User: The target is an Immunity protein 43 domain-containing protein from Bacillales.

Target sequence: MKNYMIINDKLTTPIFLDGVIHEHFDETMYHEGMGYSWNRHFFNKDDFPKELWLITTSKIEFDYYESFLGHIVEEQLLNLILDSKSLNEYVIAKLNIVNTKGKSKVKKNKNYYFIKYFDGISLVDYEKSEFTSREVPKNKNFKSEGVFVEKYQKIVFKNTDFDVYRLKDLRLSTFLFCSDKFMQRCIQLKLIGLKFVELNEVVAHINSR

Starting minibinder: FSVEKFAKENDLQYTTHVFSEMAKRSPREAKFIIKELRRLAKEHPENADIYDFILDGVLKTVAKR

Structure prediction before any mutation:
């Protein structure tokens, strides 16, 4: 079965999308947005707002962008995700994308959303994979337990029936992954901003970042 | 943005990843994150093991660019 890691397409998306996501309109682009209770790896989904604001100078002409600990998606892409067999544990907010004056930064008649996947699945076969790790320091004041994966030399993936999913495997948890069927639908819909990395090329991609 | 608050509220691997990505995209953010991690390690020696762990990951990541 052929699956893919989804990344930002360097040809159609910026390397850096400026700004932060806020729970309300703000005339500044930089403040305590990362301090929200939901803006972390694990959070209470009931704390996630129905509506959010990205305050940015960038003009948004793409349909997908991974940043801000989540995924910015245009409405067609959102509908495809909702119609797909995916992890049931995600939250969605309408995303207003504006400048510091409240003026829209998206194309007319385009609607955007911010998706955060609440959880992920573990699909790395660690017995067949090759990786360098180190122990994390144990400190009761922090969430610090287990082993930190520094680098994969080889990744072997287990199979899954999900069409769209997130992994909780170390160093892979910020990406969405998809089936070949999902990828083909993205191409058919001519969605902009997605690049699909075959699973056997994932190691090369994450090591070049 | 608070380096200390983020580090305490998130798991260590995620924190290291996020700070590394911020540092890669901007020399200004790299300088800020590194300076703050060093300050926190000095001012809070009981937590220096954590801050030094994160800093090491950030430095290794930015050295690859």
């Amino acid at each position: 079965m052929k699956n893919y890691m989804i990344i930002n397409d360097k040809l159609t998306t910026p390397i850096f999308l400026d700004g932060v996501i806020h729970e309300h309109f703000d005339e500044t682009m930089y403040h305590e947005g990362m301090g929200y209770s939901w803006n972390r790896h694990f959070f209470n989904k009931d704390d996630f707002p129905k509506e959010l604001w990205l305050i940015t100078t960038s003009k948004i002409e793409f349909d997908y962008y991974e940043s801000f600990l989540g995924h910015i998606v245009e409405e067609q892409l959102l509908n495809l995700i909702l119609d797909s067999k995916s992890l049931n544990e995600y939250v969605i907010a309408k995303l207003n994308i504006v400048n510091t004056k409240g003026k829209s930064k998206v194309k007319k008649n385009k609607n955007y959303y911010f998706i955060k996947y609440f959880d992920g699945i573990s699909l790395v076969d660690y017995e067949k994979s090759e990786f360098t790790s180190r122990e994390v320091p144990k400190n009761k004041n922090f969430k610090s337990e287990g082993v930190f994966v520094e680098k994969y030399q080889k990744i072997v993936f287990k199979n899954t029936d999900f069409d769209v999913y997130r992994l909780k495997d170390l160093r892979l948890s910020t990406f969405l992954f998809c089936s070949d069927k999902f990828m083909q639908r993205c191409i058919q819909l001519k969605l902009i901003g997605l690049k699909f990395v075959e699973l056997n090329e994932v190691v090369a991609h994450i090591n070049s970042r | 943005f608070s380096v200390e608050k983020f580090a305490k509220e998130n798991d260590l691997q995620y924190t290291t990843h996020v700070f590394s990505e911020m540092a890669k995209r901007s020399p200004r953010e790299a300088k800020f994150i590194i300076k703050e991690l060093r300050r926190l390690a000095k001012e809070h020696p009981e937590n220096a093991d954590i801050y030094d762990f994160i800093l090491d990951g950030v430095l290794k990541t930015v050295a690859k660019r």

Expert: All structures and effects on binding described here are computed predictions, not laboratory measurements.

User: What does N10D do, in the loop after the binder's first helix?

Expert: It ranks about the same as the start, which remains the running best. Asn10 only grazes the target's His41 and Lys143. Aspartate also comes near the target's Arg40 and Phe42, but its charge finds no firm partner.

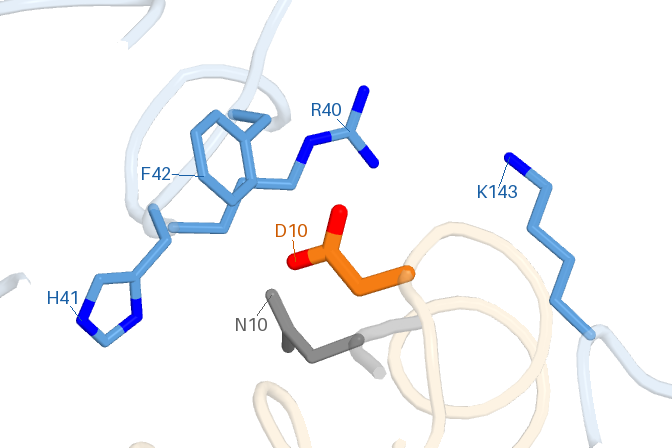
N10D beside target Arg40, His41, Phe42 and Lys143, with the old side chain gray, the new one orange and target residues blue. The close-ups each come from a single predicted structure, whose polar contacts are dashed; the description keeps to bonds found in a majority of the models.

User: And A7V, in helix 1?

Expert: The ranking holds steady, so Ala7 stays. Valine rests against the target's Phe142, which alanine merely brushes, but the added nonpolar contact brings no predicted benefit.

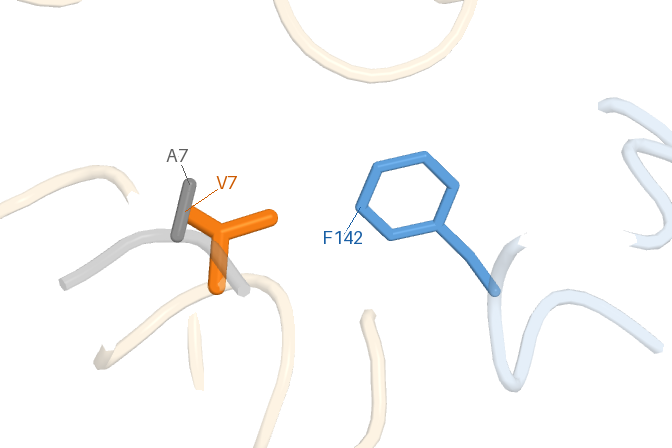
A7V next to target Phe142.

User: How does K24R, in helix 2, fare?

Expert: It ranks better and becomes the running best. Both lysine and arginine lie against the target's Arg209 despite sharing its charge, and the mutation gives up a hydrogen bond to that residue's backbone. Elsewhere, binder Gln13 gains contact with target Val136 and a hydrogen bond to the backbone of target Glu145. The benefit may be indirect, since the local contacts do not explain it.

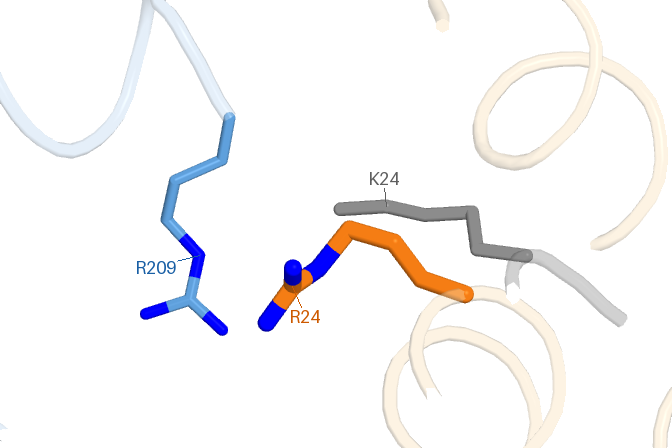
K24R alongside target Arg209.

User: With Arg24 carried forward, what about Y14F in helix 2?

Expert: There is no appreciable change, and Tyr14 is kept. Either ring sits against the target's His41, which suggests that the tyrosine hydroxyl adds little.

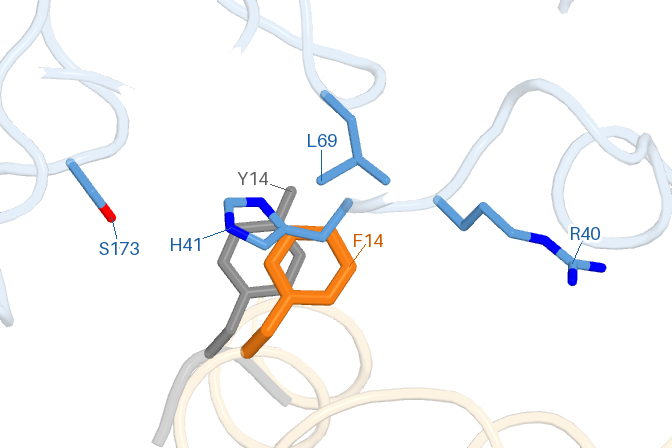
Y14F among target Arg40, His41, Leu69 and Ser173.

User: What happens next door with Q13M?

Expert: It ranks level with the running best and is not adopted. Methionine keeps the glutamine's contacts with target Val136, Phe148 and Leu170, but loses its hydrogen bonds to the target backbone at Glu145 and Val147. A greasier side chain on this nonpolar patch may offset that loss.

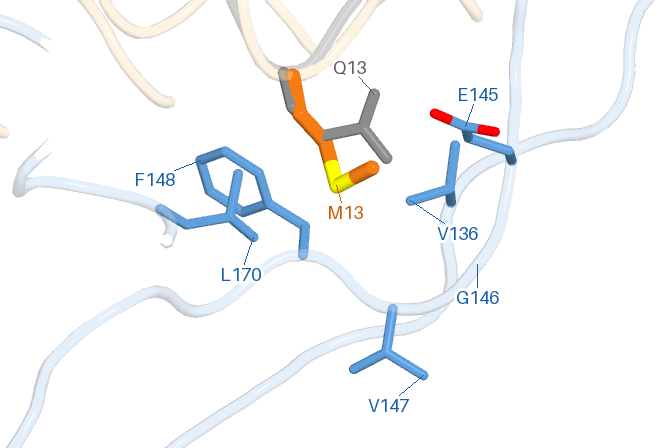
Q13M with target Val136, Glu145, Val147, Phe148 and Leu170.

User: What does the round with D56Q, in helix 4, show?

Expert: Predicted stability is about the same, so Asp56 remains. Aspartate forms a salt bridge with the target's Arg134 but sits near its negatively charged Glu150. Glutamine lies against Arg134 and hydrogen-bonds to it, so removing the charge plausibly trades away an attraction and a repulsion together.

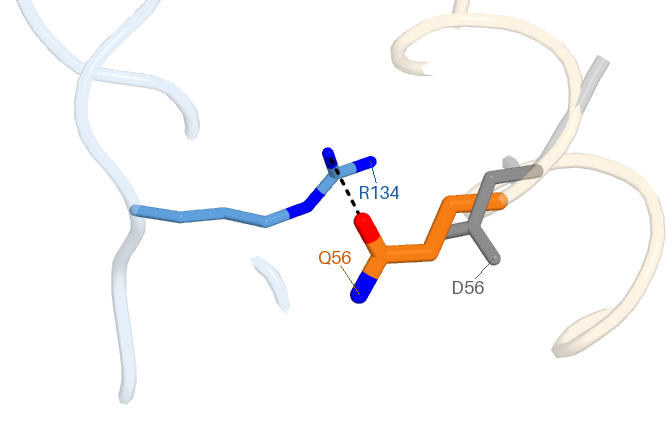
D56Q beside target Arg134.

User: And R25K, back in helix 2?

Expert: This ranks much like the running best, which keeps Arg25. Lysine preserves the salt bridge with target Glu66, while losing both a hydrogen bond to that residue's backbone and a close approach to the positive target Arg209. Either basic side chain seems to serve.

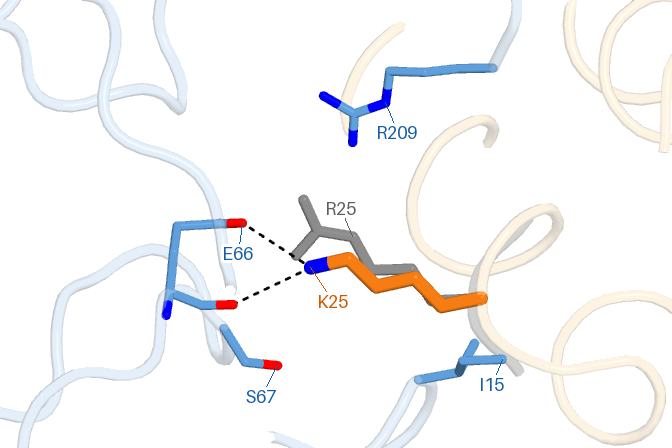
R25K near target Ile15, Glu66, Ser67 and Arg209.

User: What about N47I, in the loop before helix 4?

Expert: It ranks far worse and is dropped. Asn47 hydrogen-bonds to the target's Asn141 and leans on its Phe142. With isoleucine the complex cannot be modelled reliably, so there are no new contacts to compare. Isoleucine cannot make that hydrogen bond, and its branched shape may also suit the loop poorly.

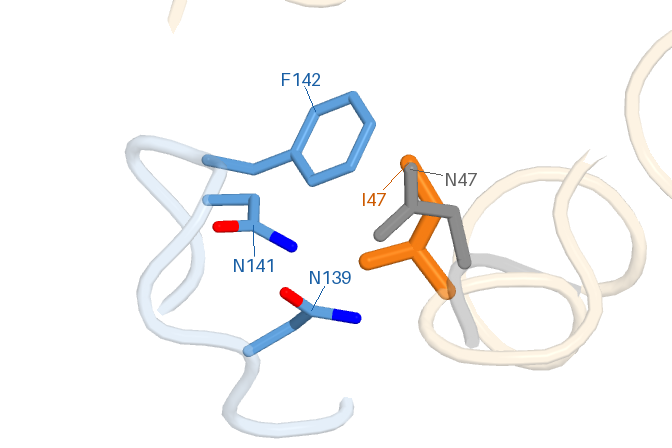
N47I laid onto the earlier design's pose, with target Asn139, Asn141 and Phe142.

User: How does Q13R compare?

Expert: It makes no real difference, and Gln13 stays. Arginine still meets target Val136, Phe148 and Leu170 and bonds to the backbone of Glu145, losing the bond to Val147. Glutamine, methionine and arginine all rank alike, so the common requirement may be a side chain long enough to cover this patch.

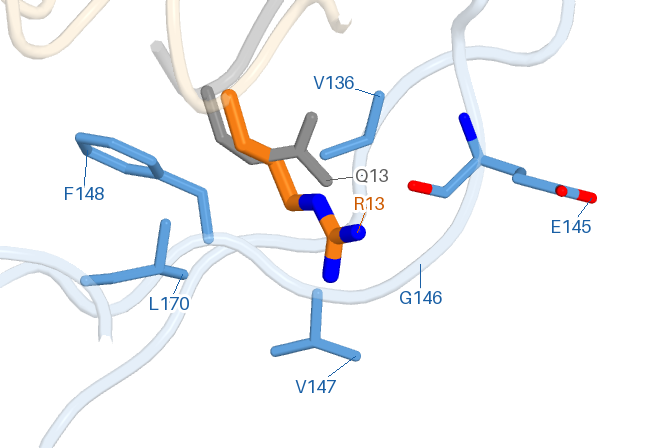
Q13R with target Val136, Glu145, Val147, Phe148 and Leu170.

User: What does H17S do, a turn further along helix 2?

Expert: The ranking is essentially unchanged, and His17 is retained. Histidine contacts the target's Arg171 and hydrogen-bonds to its Thr174, whereas serine only skims target Phe148 and Arg171. Those histidine contacts appear dispensable.

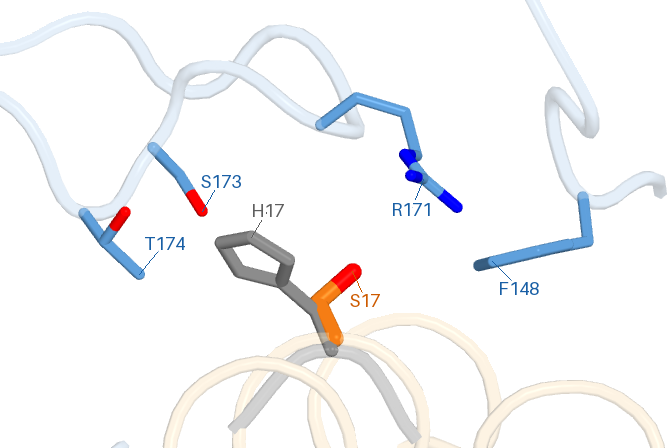
H17S near target Phe148, Arg171, Ser173 and Thr174.

User: And A7D, in helix 1?

Expert: That mutation is predicted to destabilize the complex, so it is left behind. Like alanine, aspartate hardly reaches target Phe142. However, binder Glu9 loses its backbone hydrogen bond to target Lys143, and binder Leu12 loses contact with target Pro137 and Ser144. Since valine is tolerated here, charge is a likelier cause than size.

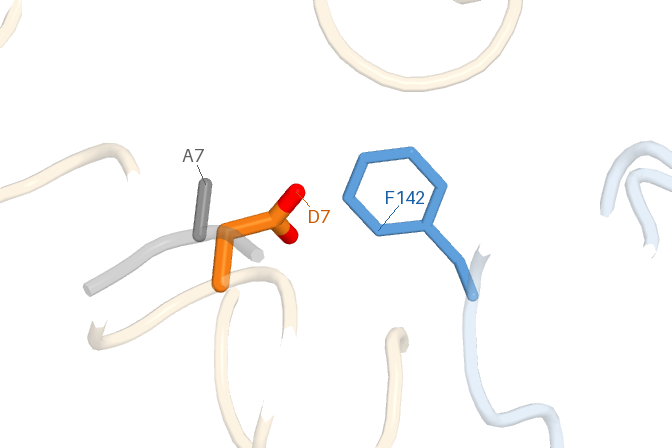
A7D next to target Phe142.

User: What comes of F53I, in helix 4?

Expert: It is predicted to destabilize the complex severely and is discarded. The Phe53 ring spans the target's Arg134, Val136, Pro137 and Phe148, while the isoleucine variant has no dependable placement on the target. Isoleucine is hydrophobic too, but probably lacks the reach and flat face to bridge those residues.

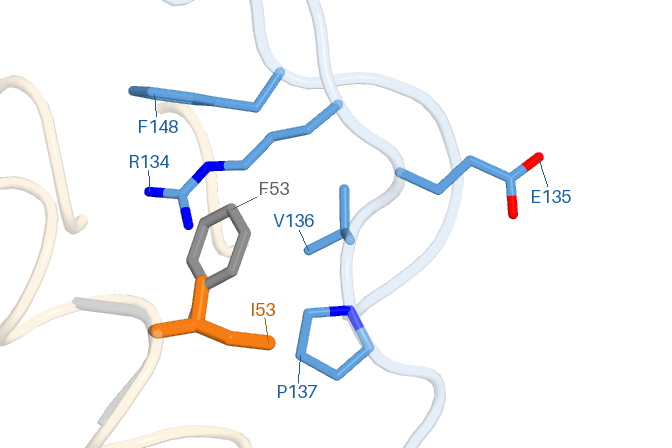
F53I laid onto the earlier design's pose, with target Arg134, Val136, Pro137 and Phe148.

User: How about K5H, in helix 1?

Expert: It ranks on a par with the running best, so Lys5 stays. Histidine removes a positive charge near the target's Arg40 and settles against its Gly35, but neither change appears to matter much.

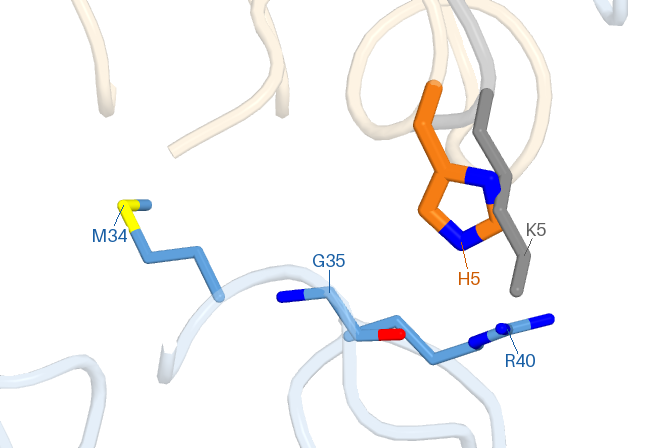
K5H beside target Met34, Gly35 and Arg40.

User: What about I50F, in helix 4?

Expert: This one ranks worse, and Ile50 is kept. Isoleucine fits against target Pro137, Asn139 and Phe142. Phenylalanine keeps Phe142 and reaches target Ser144, but lets go of the other two. The larger ring seems a poorer match for the contour of this target loop.

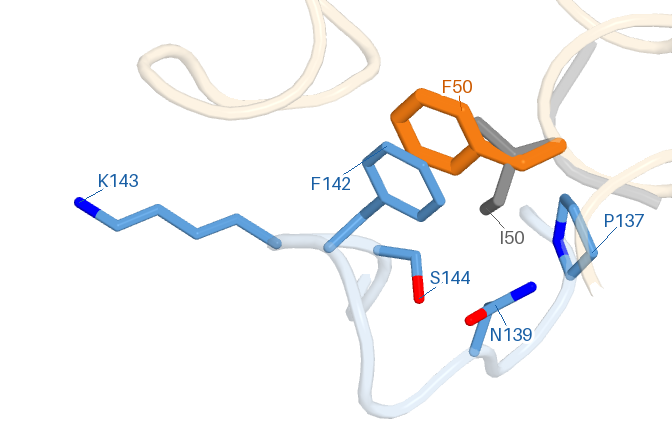
I50F with target Pro137, Asn139, Phe142 and Ser144.

User: And its neighbour, D49Y?

Expert: It ranks worse and is set aside. Tyrosine retains the aspartate's contact with target Pro137 and hydrogen bond to Asn139, and adds a bond to the target backbone at Lys138. Among several shifts elsewhere, binder Leu12 moves from target Pro137 to Phe142, and binder Gln13 loses its bond to target Val147. The extra bulk may disturb the wider fit, though the contacts give no clear cause.

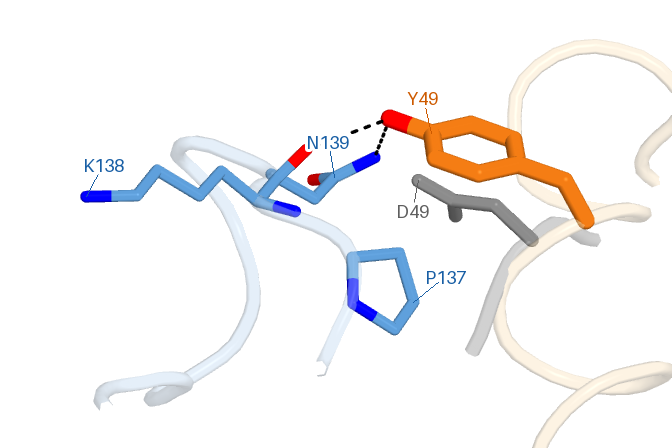
D49Y beside target Pro137, Lys138 and Asn139.

User: What does F53V do?

Expert: It ranks far worse, so Phe53 stays. No trustworthy arrangement of the complex emerges. Valine is even smaller than isoleucine, and the two results together suggest that the surface formed by target Arg134, Val136, Pro137 and Phe148 needs more than a short, branched hydrophobic group.

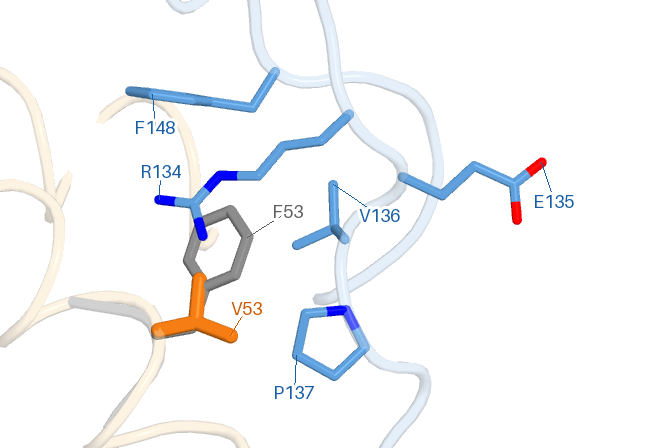
F53V laid onto the earlier design's pose, with target Arg134, Val136, Pro137 and Phe148.

User: How does L12I fare, at the start of helix 2?

Expert: It is predicted to stabilize the complex greatly and becomes the running best. Isoleucine keeps the leucine's contacts with target Val136 and Ser144 and the backbone-to-backbone hydrogen bond with Lys143, but rests on target Phe142 instead of Pro137. Binder Phe53 also gains contact with target Glu135, and binder Lys5 no longer sits close to target Arg40. The two side chains are isomers, so the gain probably comes from shape, with a branch nearer the backbone fitting this loop more snugly.

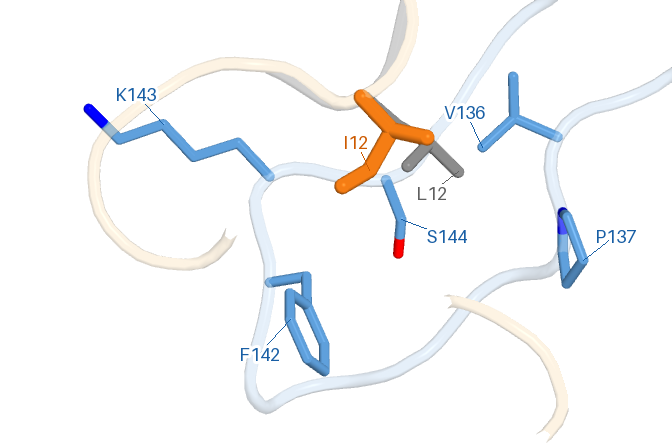
L12I among target Val136, Pro137, Phe142, Lys143 and Ser144.

User: With Ile12 carried forward, what about D11S in the adjoining loop?

Expert: It ranks worse, and Asp11 is retained. Aspartate hydrogen-bonds to the target's His41, whereas serine lies against its Glu145. Binder Ile12 loses contact with target Ser144, and binder Gln13 bonds to Ser144 in place of the Val147 backbone. Asp11 may therefore help hold the start of helix 2 in position.

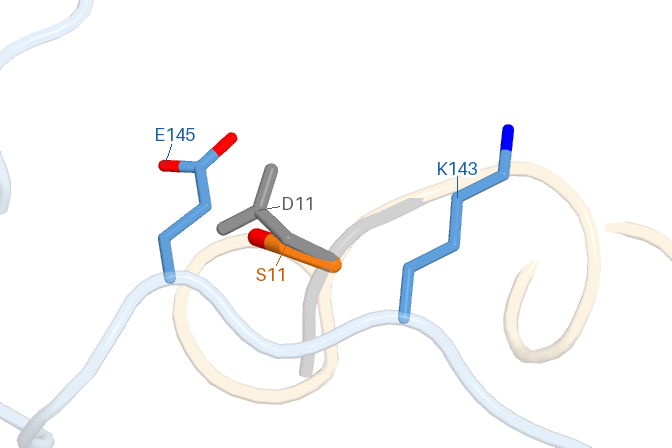
D11S with target Lys143 and Glu145, the old binder laid onto the new pose.

User: Which design is best overall?

Expert: The one carrying L12I/K24R, which ranks far better than the start and has a confidently predicted interface.

Its sequence: FSVEKFAKENDIQYTTHVFSEMARRSPREAKFIIKELRRLAKEHPENADIYDFILDGVLKTVAKR

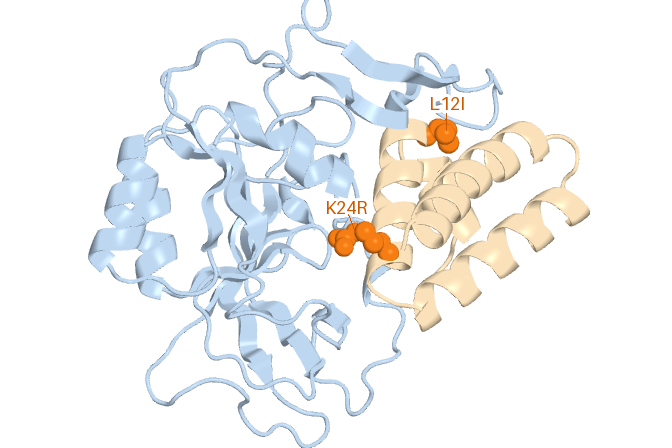
The whole final complex, with the target pale blue, the binder pale orange and the L12I/K24R side chains as orange spheres.

User: What does this target want from a binder?

Expert: The predictions favor closely fitted nonpolar side chains against the target's stretch from Arg134 to Phe148. On the binder, that means isoleucine at 12 against Val136, Phe142 and Ser144, isoleucine at 50 against Pro137 and Phe142, and phenylalanine at 53 spanning Arg134, Val136, Pro137 and Phe148.

Around that core they favor compact polar binder residues: Asn47, Asp49 and Asp11, hydrogen-bonded to target Asn141, Asn139 and His41 respectively. Arginine is preferred to lysine at binder position 24, beside target Arg209. Position 13 accepts several long side chains, and positions 5, 10, 14, 17, 25 and 56 each tolerate the one substitution tried.

Above all, the predictions argue against isoleucine or valine at binder position 53 and isoleucine at 47. Tyrosine at 49, phenylalanine at 50, aspartate at 7 and serine at 11 also rank worse. In the core, being hydrophobic is not enough, because the predicted fit depends on the side chain's exact shape.